# Reading the interface of a minibinder and a carrier domain

A methionine extends from a helix of the target, a carrier domain-containing protein from Paraglaciecola. With a valine and an isoleucine, it forms a hydrophobic patch flanked by acidic side chains. A 93-residue minibinder covers this site with two helices. All structures and binding effects here are computed, not measured, and may be mistaken.

Target sequence: MTHDEIQSLVFAALELTNQSREDDAQVPISPETALFGKQGHLDSMGLVALLIDIEDMLLDQDIQVSLSDERAMSAANSPFKNVSSLVEHIDKLLSGE

Starting binder sequence: SLIAYLRREIAELEEAAAEADRRVAGLFEAYLKRGREEQRALEEGEDPEEVEERRRESYAAFTAELRKVKAVSDPQNRERRALHRQLREELAR

Predicted complex (target, then binder):
């Protein structure tokens, strides 16, 4: 998958997240959107929910990948910090797997 | 009345959402407890490969349960938002 295809998939997963959130709690959908961490829009639970939605979307395209590592969620250099870092992480997993 | 019906349905969905939130919080707390147990096992000298396998199993179990909750709660949350929109429209007439 290309970078743009991966980013579009992450945006679609965020749209699913937003369907369950109130109008005043919507997660902004952009490459710069903070996801998990100090300025992140998601807590640990929201992050895991987003990741399993993305895993399910990839599986629908016959791509099996595990996006989560509980130790990565606590790491200072977490790939889950923002949308662009998550897209890069997925790209690396798909390219190396 | 329609307004009374919408308020009742919204209240029921709000209670369902609160129950789902409690279920998820419990699942996450159990997952974190297992993580602390696995960290302790590493510190006590258990085989790191065996500990890592248990961590993967613990995460898989947690996410499987979370998927079950989301399968019910996600459409309920969408319906609750739709009913709120409908109630706002009825109150504006």
């Amino acid at each position: 998958m290309t970078h743009d295809e991966i980013q579009s998939l992450v945006f679609a997963a965020l749209e699913l997240t937003n369907q369950s959130r109130e109008d005043d709690a919507q997660v902004p959908i952009s490459p710069e959107t903070a996801l998990f961490g100090k300025q992140g829009h998601l807590d640990s639970m929201g992050l895991v929910a987003l990741l399993i939605d993305i895993e399910d979307m990839l599986l629908d395209q016959d791509i099996q990948v595990s996006l989560s590592d509980e130790r990565a969620m606590s790491a200072a250099n977490s790939p889950f910090k923002n949308v662009s870092s998550l897209v890069e992480h997925i790209d690396k997993l798909l390219s190396g797997e | 009345s329609l307004i009374a019906y919408l308020r009742r349905e919204i209240a029921e969905l709000e209670e369902a959402a609160a129950e789902a939130d409690r279920r998820v919080a419990g699942l996450f707390e159990a997952y974190l407890k297992r993580g602390r147990e696995e960290q302790r096992a590493l510190e006590e000298g258990e085989d790191p490969e065996e500990v890592e396998e248990r961590r993967r199993e613990s995460y898989a179990a947690f996410t499987a349960e979370l998927r079950k909750v989301k399968a019910v709660s996600d459409p309920q949350n969408r319906e609750r938002r739709a009913l709120h929109r409908q109630l706002r429209e009825e109150l504006a007439r």

Each mutant is built from and compared with the working design, the best binder so far.

## Arg67 to Glu and Arg88 to Asn

Predicted binding after these mutations is far worse than that of the starting design. Binder Arg67 had paired with target Glu55 and Asp56, and Arg88 with target Asp23. The mutant cannot be placed reliably, but losing positive charge beside these acids is a plausible cause.

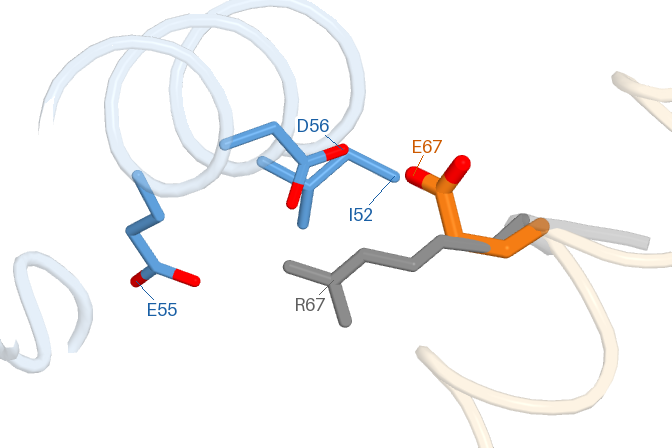
Arg67 to Glu, overlaid on the earlier pose, with the old side chain gray, the new one orange, and target Ile52, Glu55 and Asp56 blue. Here and below, any dashes link polar atoms that lie close in one sampled model; the text counts only contacts that most of the models share.

## Glu52 to Ala and Tyr59 to Leu

This mutant is expected to bind far less tightly than the working design. Binder Glu52 had formed a salt bridge with target Arg71, and Tyr59 a hydrogen bond with target Ser68. Neither new side chain can make such bonds, and no dependable pose emerges.

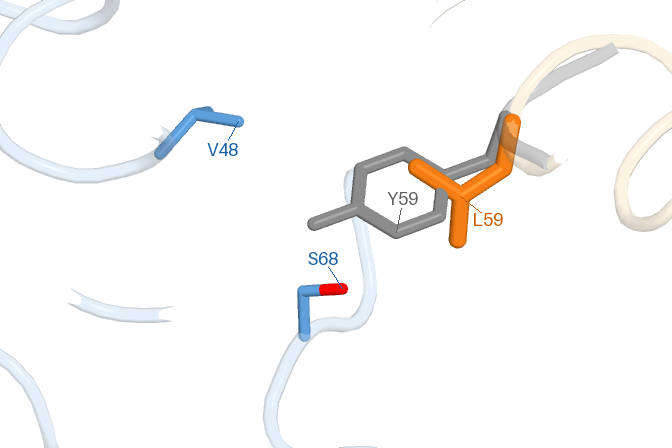
Tyr59 to Leu on the earlier pose, with target Val48 and Ser68.

## Tyr59 to Leu and Arg67 to Asn

Affinity is estimated to be far lower. The binder gives up the side chains that reached target Ser68, Glu55 and Asp56, and its placement is uncertain. Leu59 is again a suspect, but is not tested alone.

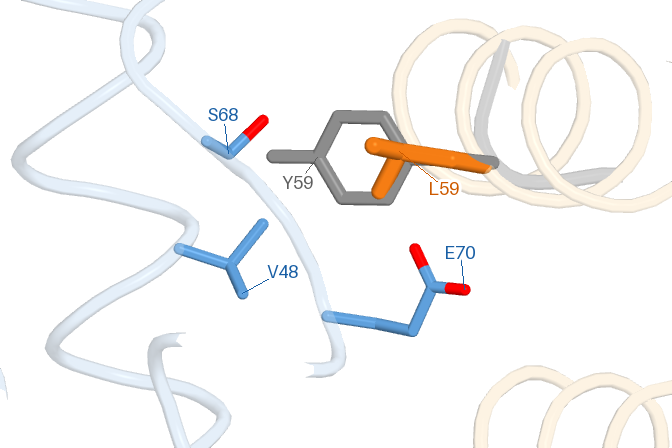
Tyr59 to Leu on the earlier pose, with target Val48, Ser68 and Glu70.

## Lys70 to Ile and Arg81 to Leu

The computed verdict is much worsened binding. Binder Lys70 had paired with target Asp53, while Arg81 engaged target Asp23 and the backbone of Asn18, Gln19 and Arg21. The new pose is unresolved, but hydrocarbon side chains cannot supply these polar bonds.

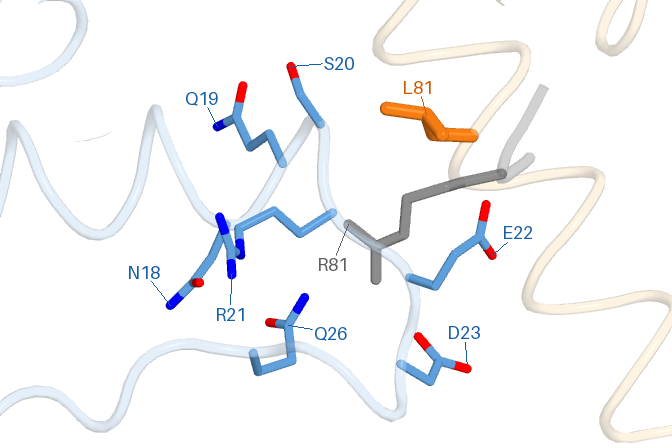
Arg81 to Leu on the earlier pose, with target Asn18 through Asp23.

## Glu38 to Leu

Once this mutation is introduced, the binder is predicted to hold far more tightly. Glu38 had no lasting target contact, and Leu38 only grazes target Glu70, so direct packing explains little. Removing negative charge near an acidic surface may help, and binder Arg85 gains a salt bridge with target Asp23. Leu38 is carried forward.

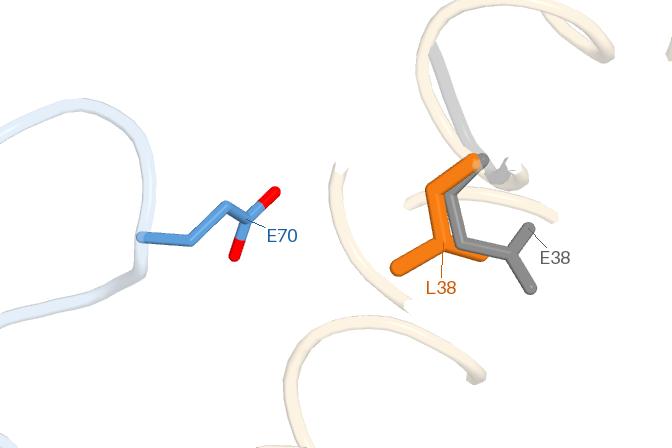
Glu38 to Leu beside target Glu70, with the old binder overlaid on the new pose.

## Phe28 to Leu and Arg55 to Gln

Modelled binding is worse than that of the new working design. Binder Leu28 keeps the phenylalanine's contact with target Ser44 but loses Met45. Gln55 gives up the arginine's packing along target Asp69 to Arg71 and its salt bridge with Glu70. Either loss could matter.

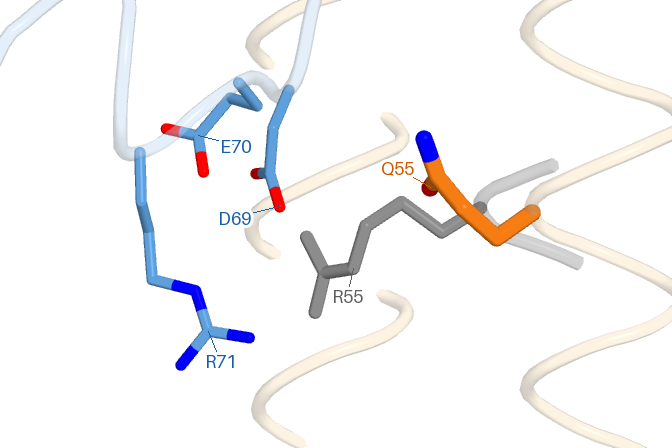
Arg55 to Gln, with target Asp69, Glu70 and Arg71.

## Asn77 to Thr and Arg80 to Val

This mutant is expected to bind far less tightly. Binder Thr77 still rests against target Ser20, but Val80 loses the salt bridge to target Glu22. Binder His84 and Arg85 also lose bonds to that acidic loop, suggesting a wider loosening.

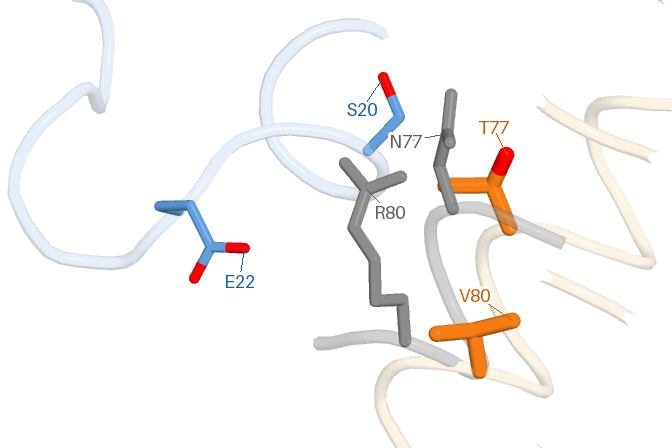
Asn77 to Thr and Arg80 to Val, with target Ser20 and Glu22.

## Leu38 to Tyr and Phe62 to Ile

Estimated affinity is far below the working design's. Binder Tyr38 loses the light touch on target Glu70, and Ile62 no longer reaches target Val48. The longer phenylalanine may be needed to span that gap, though the mutations' effects cannot be separated.

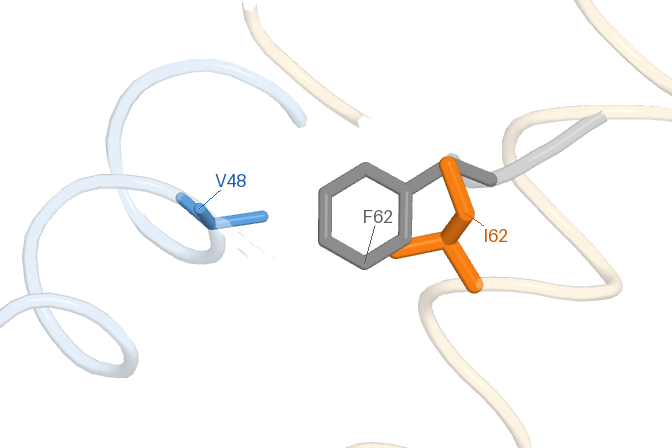
Phe62 to Ile, with target Val48.

## Phe28 to Val and Leu66 to Ala

The computed verdict is improved binding. Binder position 28 trades target Ser44 and Met45 for Met73, while Ala66 only brushes target Val48 and Ile52, where leucine had packed. Smaller side chains may let the helices settle differently: binder Val24 now reaches target Val48, and Tyr31 bonds to the backbone of target Ser68. Both mutations join the working design.

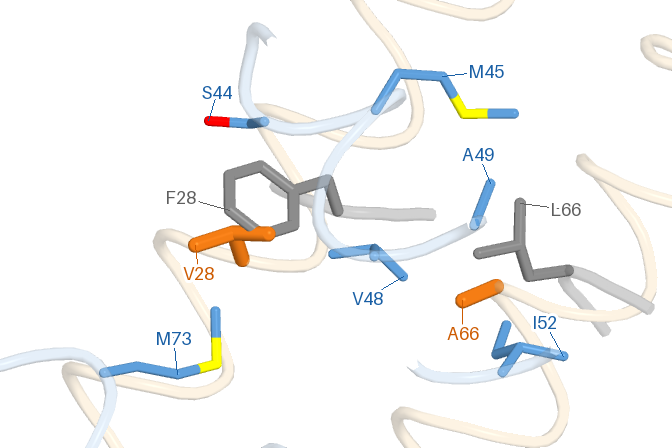
Phe28 to Val and Leu66 to Ala, with target Ser44, Met45, Val48, Ile52 and Met73.

## Thr63 to Leu and Arg78 to Ala

With these mutations, predicted binding is neither appreciably tighter nor weaker. Binder position 63 exchanges a faint contact with target Ser68 for faint ones with Ile52 and Glu55, and position 78 loosens against target Ser20. Both positions seem tolerant, and neither mutation is kept.

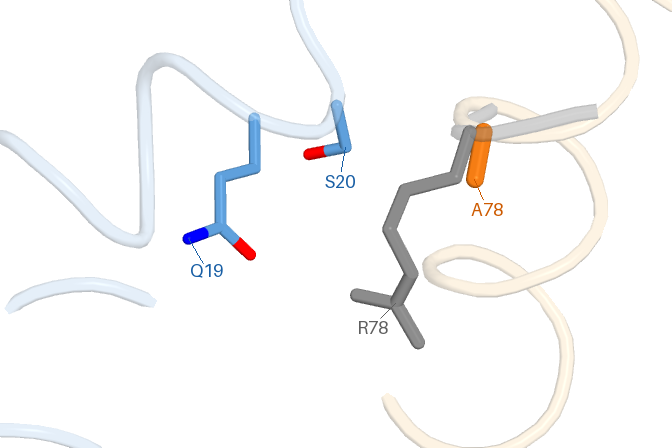
Arg78 to Ala, with target Gln19 and Ser20.

## Arg55 to Lys and Arg81 to Glu

Binding is predicted to be worse than the working design's. Binder Lys55 keeps its charge yet loses the salt bridge to target Glu70. Glu81 gives up the arginine's backbone hydrogen bonds and faces target Asp23 with a like charge, probably turning attraction into repulsion.

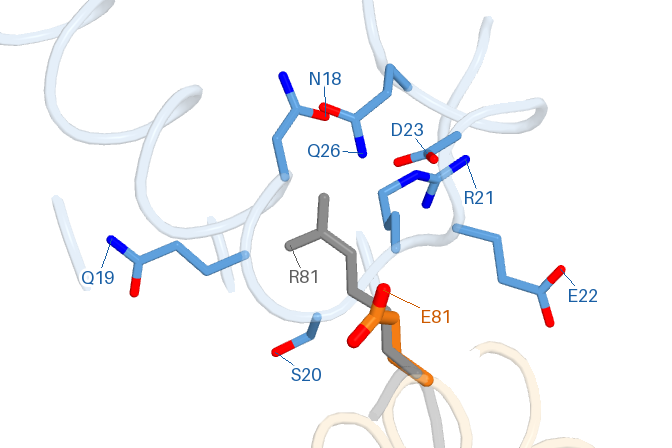
Arg81 to Glu, with target Asn18 through Asp23.

## Arg67 to Trp

Taken alone, this mutation is expected to leave binding about as tight as before. Arg67 had packed against target Ile52 and paired with Asp56, whereas tryptophan finds no steady partner. The binder adopts a different pose, so local contacts do not explain the tie. Arg67 stays.

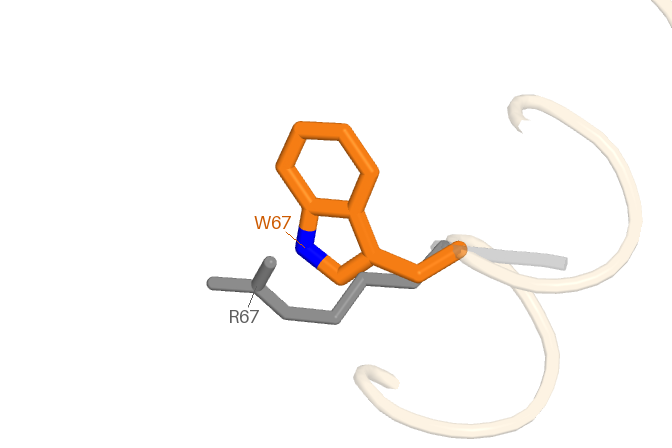
Arg67 to Trp, with the old binder overlaid on the new pose and no target residue close enough to draw.

## Arg55 to His

Affinity is estimated to be lower. Histidine still lies against target Glu70 and Arg71, but a hydrogen bond replaces the salt bridge to Glu70, and binder Tyr31 loses its bond to target Ser68. Together with the glutamine and lysine mutants, this suggests that position 55 benefits from both arginine's charge and its reach.

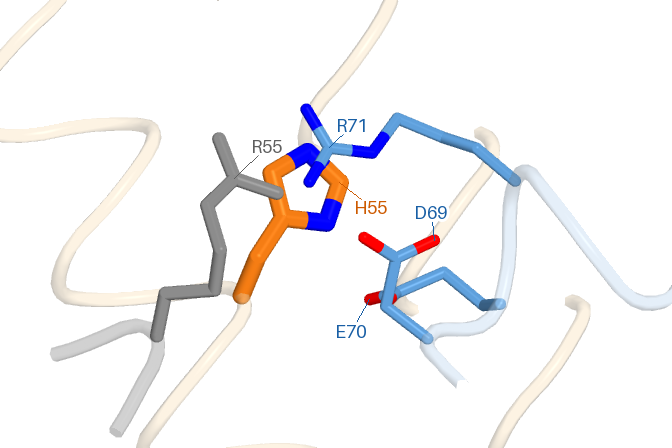
Arg55 to His, with target Asp69, Glu70 and Arg71.

## Asp74 to Glu and Arg78 to Leu

The modelled verdict is improved binding. Binder Leu78 rests on target Ser20, as arginine did. Position 74 leaves its slight contact with that serine and approaches target Asp53, a like charge. These contacts do not explain the gain. Both mutations are carried forward.

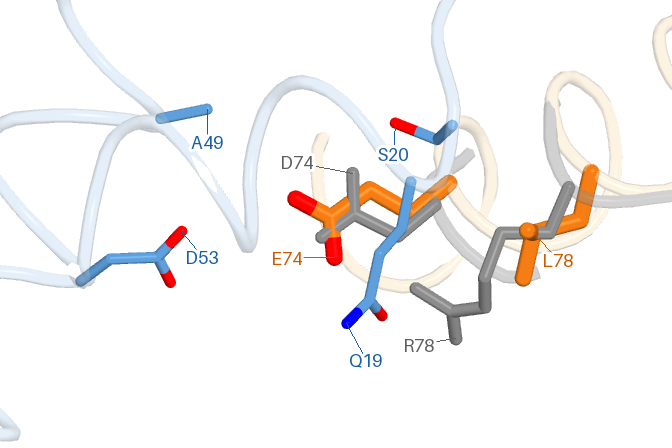
Asp74 to Glu and Arg78 to Leu, with target Gln19, Ser20, Ala49 and Asp53.

## Arg67 to Pro

Once proline is introduced, predicted binding becomes far weaker. The contacts with target Ile52 and Asp56 vanish and the pose changes. Tryptophan lost these too without a clear penalty, so the likelier cause is proline distorting the binder's second helix.

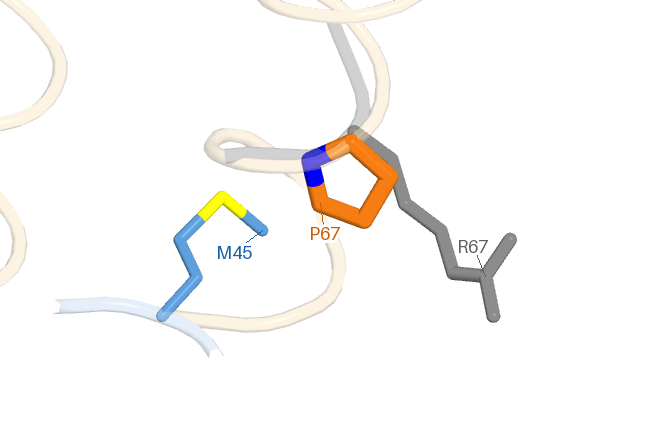
Arg67 to Pro and target Met45, with the old binder overlaid on the new pose.

## Tyr59 to Gln and Leu78 to Arg

Computed binding is on par with the working design's. Binder Tyr59 had bonded to target Glu55 and packed against Ser66 and Ser68; Gln59 instead bonds to target Ser66. Binder Arg78 touches target Gln19 as well as Ser20. The new contacts may offset those lost, and neither mutation is kept.

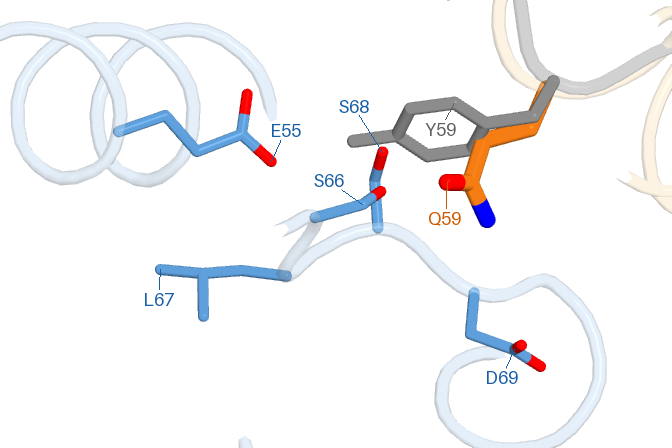
Tyr59 to Gln, with target Glu55 and Ser66 through Asp69.

## What this target wants from a binder

The best design carries Phe28 to Val, Glu38 to Leu, Leu66 to Ala, Asp74 to Glu and Arg78 to Leu. It is predicted to bind far better than the start, with a confidently modelled interface.

Final binder sequence: SLIAYLRREIAELEEAAAEADRRVAGLVEAYLKRGRELQRALEEGEDPEEVEERRRESYAAFTAEARKVKAVSEPQNLERRALHRQLREELAR

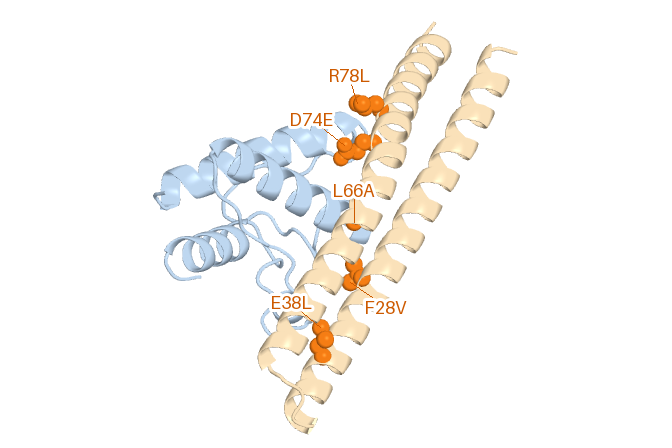
The final complex, with the target pale blue, the binder pale orange and side chains that differ from the start as orange spheres.

The predictions favor a hydrophobic center, with binder Val24 and Phe62 against target Val48, and Val28 and Tyr31 against target Met73. More bulk is not always better: valine at binder position 28 and alanine at 66 are preferred as a pair.

Around that center, they favor positive charges facing the target's acids. Binder Arg55 meets target Glu70, Lys70 meets target Asp53, and arginines 80, 81, 85 and 88 meet target Glu22 and Asp23. Of these, only Arg55 is tested alone. Leucine is strongly preferred to glutamate at binder position 38, position 59 seems to suit a hydrogen-bonding side chain, and 63 and 78 appear permissive.

The predictions argue against proline in the helix at binder position 67 and, on the evidence of paired mutations, against shortening Phe62 or placing acidic or hydrophobic side chains where arginines grip the target's acidic loop.